# Mutating a nanobody against a DUF371 protein

The target was a DUF371 domain-containing protein.

Target sequence: MVQDEVIFYGHPNVQSLHGKTVEITKDEHLTLRGDCIIGVRASKACADLDETLKRRLASNDSVVSIEIMVGSETFVINGRGDERISLQNPHDIVIRKTNFVCPRTLSVRCDKASSDVPRKIVKMLQDKDAKGIFRITIE

Starting nanobody, numbered sequentially along the chain: EVQLVESGGGLVQPGRSLTLSCAASGFTFSNNDVGWYRQAPGKQRELVAAIYRSFIYYADSVKGRFTISRDNAKNSIYLQMNSLRPEDTALYYCAADDGATDDAYWGQGTQVTVSS

This is the structural model for those sequences.
């Protein structure tokens, strides 16, 4: 089991309405155009993740579990690694329902996207002081 | 309807330059994942260069020779390819992901052939 965690915070403009992705970002700013972004001021981006986790994500055989935890609420997304995953982006983390890989891509073929995040969690994340944990696990 | 149209490919000698262009309709490049991919015969399509916000990525094989840029006013991205080599020969695709479909949007591609 290999695991890493990223702390992030809410923002009044969190919408969580994107049909194919979920994103967290180190940026402090979020406009309404960022409809896949669920959190800002992230403690880590792709480039900052655990090196063993990065090597495991760069494999077509890896099964990835992502937990989004806000207060007492937890939302789970399951996905896959991909040999093309580089994790070189220093600002963002993106997970995708598709198989599109770019330097922000953490996981592909995920079963959920930001539009699937329960609206209770989304409402909590519209508070700029709300704290979330983005936990990445590969068994 | 989203359309991505690549142009600027052709046959060039090694060491020369080409500029590829990709114009979008029905999709806005700004603040979205956009990039250039290429596929040589018998190989998997590979990422060449990507741009998202202020972040720019280049594959190691093209770093220092290729430059991606974006012109938001023209809703276009470009790939400046300098010091071209025979191994750069491929069909070059523009790609973008706005989350509206199950897959990224792809152009039809523009052929680049580097040969003496």
């Amino acid at each position: 089991m290999v695991q890493d965690e990223v702390i992030f915070y809410g923002h009044p403009n969190v919408q969580s309405l994107h049909g194919k992705t979920v994103e967290i970002t180190k940026d402090e700013h979020l406009t309404l155009r960022g409809d896949c972004i669920i959190g800002v001021r992230a403690s880590k981006a792709c480039a900052d993740l655990d090196e063993t986790l990065k090597r495991r994500l760069a494999s077509n055989d890896s099964v990835v579990s992502i937990e989004i935890m806000v207060g007492s609420e937890t939302f789970v997304i399951n996905g896959r690694g991909d040999e093309r995953i580089s994790l070189q982006n220093p600002h963002d983390i993106v997970i995708r329902k598709t198989n599109f890989v770019c330097p922000r891509t953490l996981s592909v073929r995920c079963d959920k996207a930001s539009s699937d995040v329960p609206r209770k969690i989304v409402k909590m994340l519209q508070d700029k002081d709300a704290k979330g944990i983005f936990r990445i696990t590969i068994e | 309807e989203v359309q991505l149209v690549e142009s600027g490919g052709g046959l060039v000698q090694p060491g020369r330059s080409l500029t590829l262009s990709c114009a979008a309709s029905g999709f806005t490049f700004s603040n979205n994942d956009v990039g250039w991919y290429r596929q040589a015969p018998g190989k998997q399509r590979e990422l060449v260069a990507a741009i998202y916000r202020s972040f720019i990525y280049y594959a190691d094989s093209v770093k220092g020779r290729f430059t991606i840029s974006r012109d938001n006013a023209k809703n276009s991205i470009y790939l400046q390819m300098n010091s071209l080599r025979p191994e750069d020969t491929a069909l070059y695709y523009c790609a973008a992901d706005d989350g509206a479909t199950d897959d990224a949007y792809w152009g039809q591609g523009t052929q680049v052939t580097v040969s003496s």

All structures and binding effects here came from computation rather than measurement.

## 1. G99M and A104P

In the binder's CDR3, Gly99 only grazed target His18, Gly19 and Lys20, while Ala104 lay against target Phe100. This mutant was predicted to bind more tightly than the starting design, and both mutations were kept. Met99 reached target Cys36, and Pro104 stayed on Phe100. The added nonpolar contact may have helped, although the two mutations' effects were not separated.

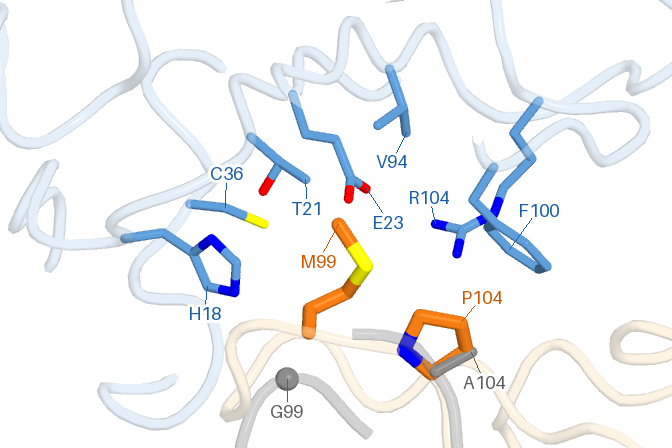
G99M and A104P near target Cys36 and Phe100, with old side chains gray, new ones orange and target residues blue. Only one of the repeated predictions is pictured each time, with dashes for its possible hydrogen bonds; only those that persist from model to model count as bonds in the text.

## 2. D102L

Asp102 of CDR3 rested against target Lys20. Introducing D102L left predicted affinity about unchanged, and it was not kept. Leucine touched target Thr21 and Cys36 and made a backbone hydrogen bond to Arg96, apparently an even trade for the old contact.

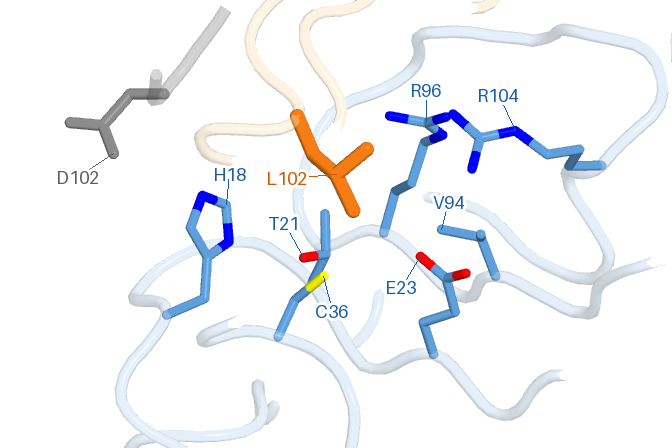
D102L near target Thr21, Cys36 and Arg96.

## 3. F55K and D103H

Phe55 of CDR2 covered target Gln88, Asn89, Pro90 and Pro103, and Asp103 of CDR3 formed a salt bridge with target Lys20. In this mutant, modelled recognition was far poorer than in the best design so far. No reliable pose emerged, so the loss of aromatic packing or charge pairing was only a possible explanation.

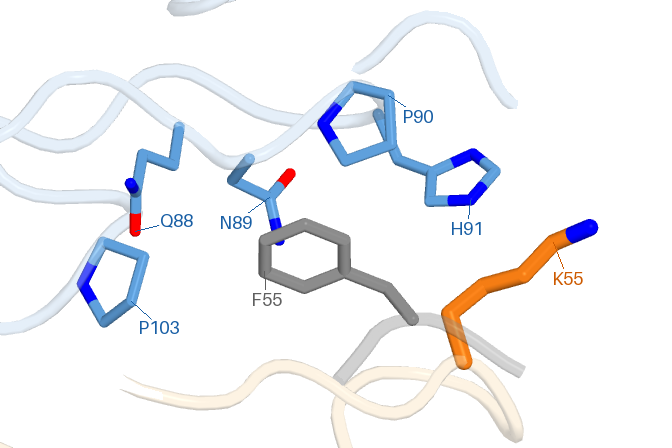
F55K with target Gln88, Asn89, Pro90 and Pro103.

## 4. A50F and R53V

In CDR2, Ala50 touched target Pro103, while Arg53 paired with target Asp27 and lay against His91. Together, the mutations appeared detrimental to predicted binding. Phe50 contacted target Cys102 and Pro103, but Val53 found no lasting partner, and binder Arg45, Leu47 and Tyr52 lost contacts. The missing salt bridge or crowding by the new ring could have been responsible.

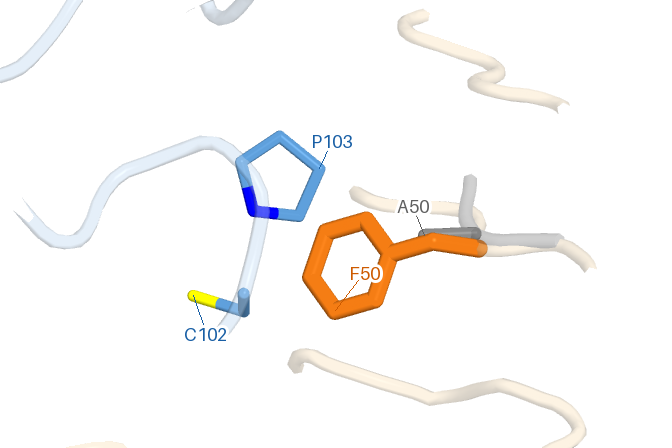
A50F beside target Cys102 and Pro103.

## 5. A50L and D102Y

Binder Ala50 sat on target Pro103, and binder Asp102 on target Lys20. Computed affinity declined from that of the best design so far. Leu50 still met Pro103, and Tyr102 touched target Cys36 and hydrogen-bonded to Glu23. However, binder Leu47, Tyr52 and Asp97 lost packing, suggesting that added bulk had shifted the interface.

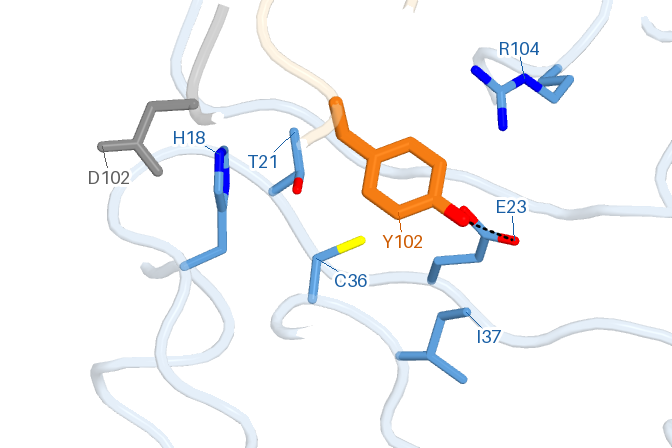
D102Y near target Glu23 and Cys36.

## 6. D102T and D103H

Both of these CDR3 aspartates touched target Lys20, with Asp103 forming a salt bridge. Predicted binding deteriorated after the mutations. Thr102 settled against target Thr21 and Cys36, while His103 made no stable contact. The threonine's packing may have been too little to replace the interactions with Lys20.

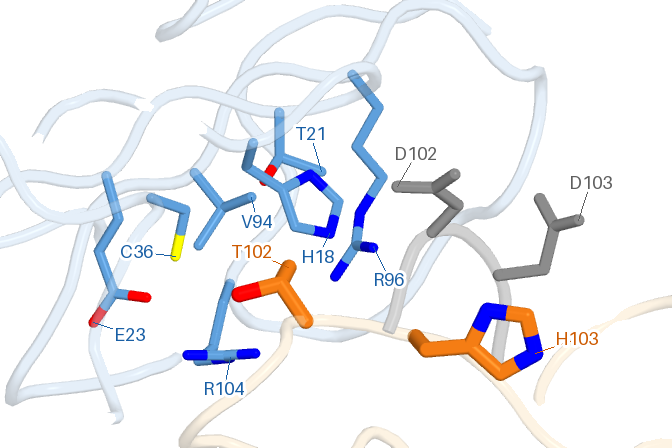
D102T and D103H with target His18, Thr21 and Cys36.

## 7. D102Y

Binder Asp102, next to target Lys20, now became tyrosine with no accompanying mutation. The mutant was predicted to be on par with the best design so far and was not kept. Tyr102 contacted target His18, Thr21 and Cys36 and hydrogen-bonded to Glu23, without net benefit. This implicated A50L in the decline of mutant 5, probably because position 50 had little spare room.

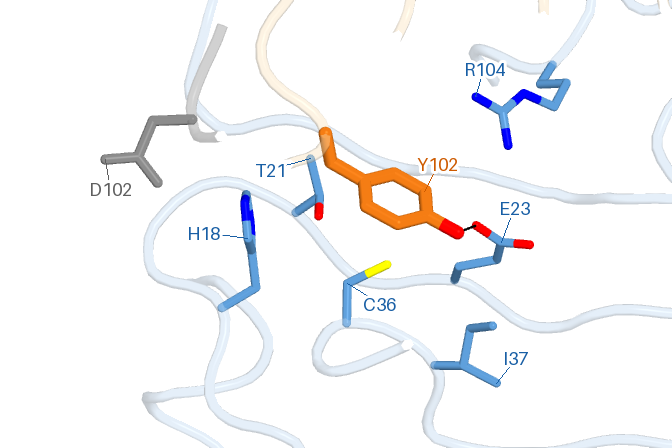
D102Y among target His18, Thr21, Glu23 and Cys36.

## 8. D97G and D102T

Asp97 of CDR3 formed salt bridges with target Arg96 and Arg104 and touched Phe100; binder Asp102 adjoined target Lys20. Introducing these mutations sharply decreased predicted affinity, and the binder could not be placed with confidence. Removing the carboxylate that paired with the arginines was a plausible cause, though glycine's flexibility or Thr102 may have contributed.

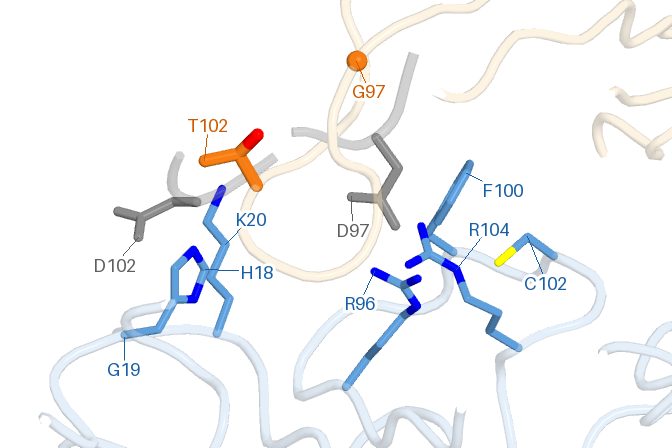
D97G and D102T with target Lys20, Arg96, Phe100 and Arg104.

## 9. Y52W and R53L

Tyr52 of CDR2 lay against target His91 and Arg104 and hydrogen-bonded to Asp92. Its neighbor Arg53 paired with target Asp27 and also touched His91. In this mutant, predicted recognition was far poorer than in the best design so far. Without a trustworthy pose, the indole's bulk and the loss of positive charge near acidic target residues both remained possible causes.

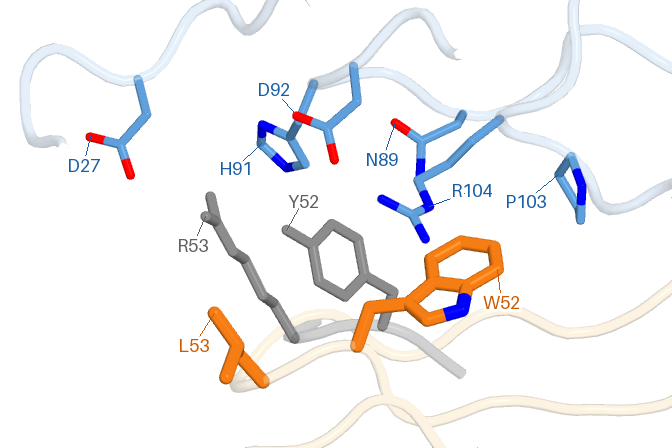
Y52W and R53L with target Asp27, His91, Asp92 and Arg104.

## 10. Y57L and D103A

Tyr57 of CDR2 spanned target Ser86, Gln88 and Pro103, and binder Asp103 paired with target Lys20. The combination appeared harmful to modelled binding. Leu57 no longer reached Ser86, Ala103 had no persistent contact, and binder Phe55 came off Pro103. The smaller packing surface, the lost salt bridge or both may have mattered.

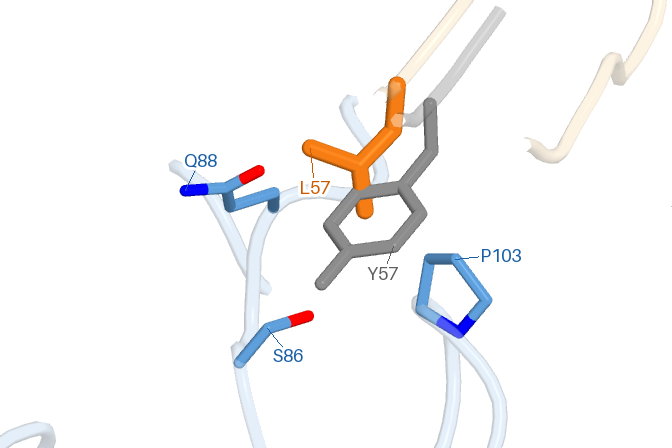
Y57L beside target Ser86, Gln88 and Pro103.

## 11. V34M and P104A

Val34 of CDR1 had no regular contact with the target, whereas binder Pro104 rested on target Phe100. Computed affinity showed no clear departure from the best design so far, which was retained. Met34 likewise stayed out of contact, and Ala104 still met Phe100. This hinted that the gain in mutant 1 owed more to Met99 than to proline.

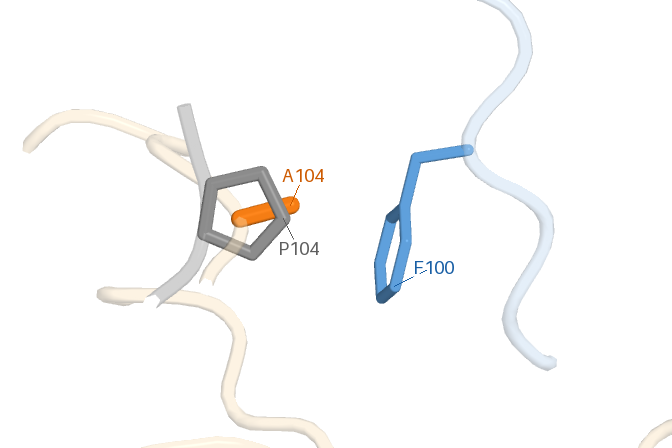
P104A beside target Phe100.

## 12. Y57D

The ring of binder Tyr57 lay across target Ser86, Gln88 and Pro103. Predicted binding deteriorated greatly after Y57D, and no dependable pose was found. A short, charged side chain probably could not cover this uncharged patch and would have been costly to bury there.

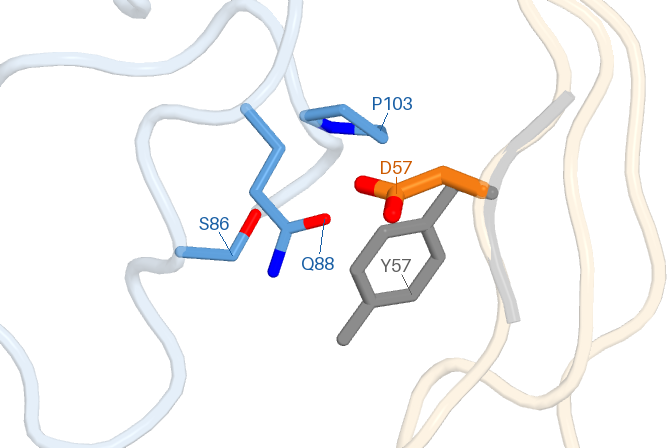
Y57D laid onto the earlier pose, with target Ser86, Gln88 and Pro103.

## 13. Y52D and D102N

Binder Tyr52 contacted target His91, Asp92 and Arg104, and binder Asp102 touched target Lys20. This mutant was predicted to bind more tightly and became the best design so far.

Asp52 hydrogen-bonded to target Asn89, though it sat near the like charge of Asp92. Asn102 hydrogen-bonded to target Thr21, Glu23 and Arg104 and fitted against Thr21, Cys36 and Val94. Binder Arg53 gained a salt bridge to target Asp92, while binder Asp103 lost its own to Lys20. An amide both donates and accepts hydrogen bonds, which may have suited this site of mixed charge, but neither mutation was tested alone.

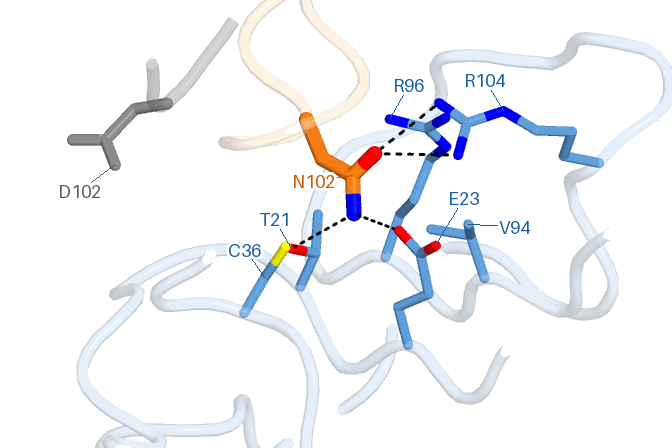
D102N among target Thr21, Glu23, Cys36, Val94 and Arg104.

## 14. N102K and P104L

Binder Asn102 bonded to target Thr21, Glu23 and Arg104, and binder Pro104 touched target Phe100. Introducing these mutations decreased predicted affinity. Lys102 formed a salt bridge with Glu23 but brought positive charge close to Arg104. Leu104 stayed on Phe100, while binder Tyr37 lost its hydrogen bond to the backbone of target Val101. Repulsion, lost hydrogen bonds or leucine's bulk may have outweighed the new bridge.

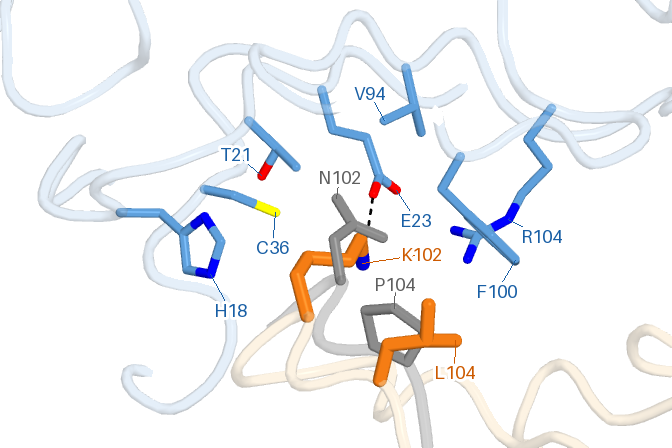
N102K and P104L with target Glu23, Phe100 and Arg104.

## 15. F55T and P104A

Binder Phe55 covered target Gln88, Asn89, Pro90 and Pro103, while binder Pro104 met target Phe100. In this mutant, modelled recognition was poorer than in the best design so far. Ala104 preserved its contact, but Thr55 made none that held. Since P104A had been tolerated in mutant 11, lost packing at position 55 was the likelier cause.

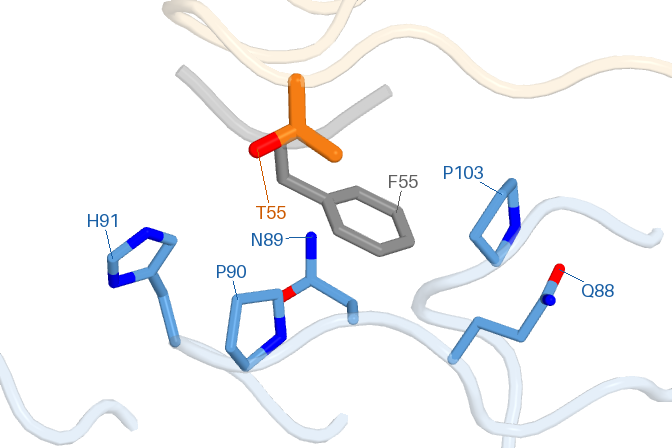
F55T with target Gln88, Asn89, Pro90 and Pro103.

## 16. M99R

Met99 of CDR3 now leaned on target Arg104. M99R appeared beneficial to predicted binding and was carried forward. Arg99 only brushed target Glu23, Cys36, Ile37, Asp92 and Arg104, so its contacts did not explain the gain.

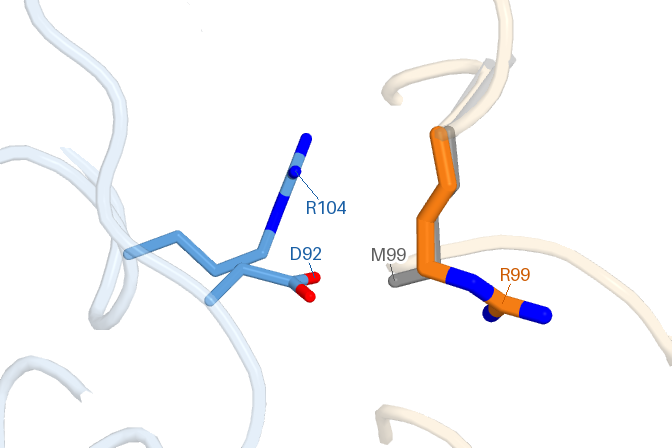
M99R near target Asp92 and Arg104.

## 17. D52E and F55L

In CDR2, Asp52 hydrogen-bonded to target Asn89 close to Asp92, and Phe55 contacted target Gln88, Asn89, Pro90 and Pro103. Computed affinity improved over the best design so far, and both mutations were kept. Glu52 retained the bond to Asn89 and reached Pro103, while Leu55 still covered Gln88 and Pro103. The longer glutamate may have eased repulsion from Asp92, though the gain belonged to the pair.

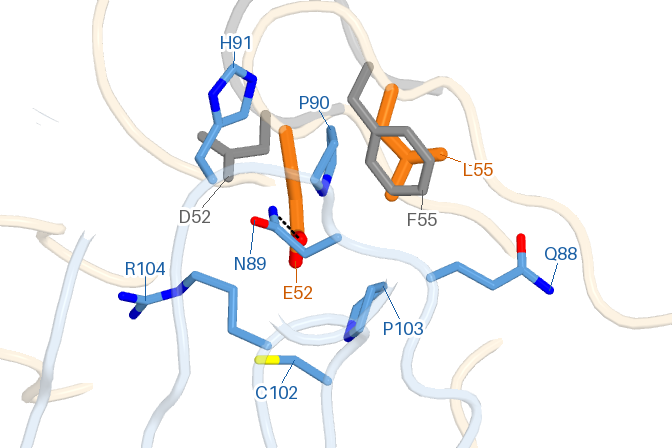
D52E and F55L with target Gln88, Asn89 and Pro103.

## The resulting design and the target's preferences

Mutant 17 was the overall best, predicted to bind far better than the start and with a confidently modelled interface. It carried Y52E, F55L, G99R, D102N and A104P.

Final sequence: EVQLVESGGGLVQPGRSLTLSCAASGFTFSNNDVGWYRQAPGKQRELVAAIERSLIYYADSVKGRFTISRDNAKNSIYLQMNSLRPEDTALYYCAADDRATNDPYWGQGTQVTVSS

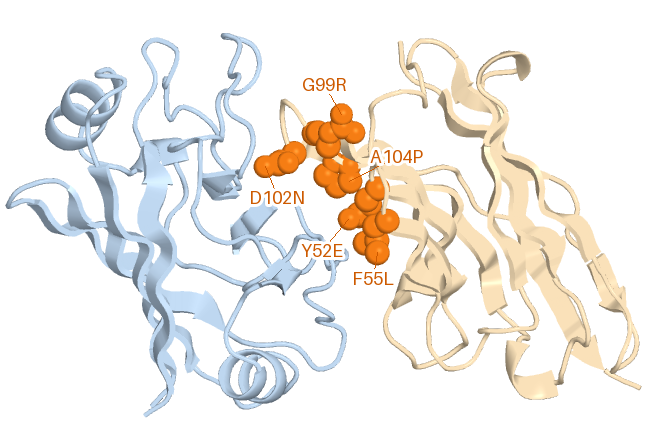
The whole final complex, with the target pale blue, the binder pale orange and side chains that differ from the start as orange spheres.

In CDR3, the predictions favored an acidic residue at 97, facing target Arg96 and Arg104, and a neutral amide at 102, bonding to target Thr21, Glu23 and Arg104. Arginine was preferred at 99 for unclear reasons. Proline or alanine served at 104, against target Phe100, which framework Tyr37 and Trp106 also covered in the final model.

In CDR2, they favored a small residue at 50, leucine or phenylalanine at 55 and tyrosine at 57, all around target Pro103. These went with glutamate at 52, bonding to target Asn89, and arginine at 53, pairing with target Asp27 and Asp92.

The clearest thing to avoid was aspartate at binder position 57. On the less direct evidence of paired mutations, the predictions also disfavored bulk at 50, polar residues at 55, lysine at 102 and removal of the charge at 53 or 97.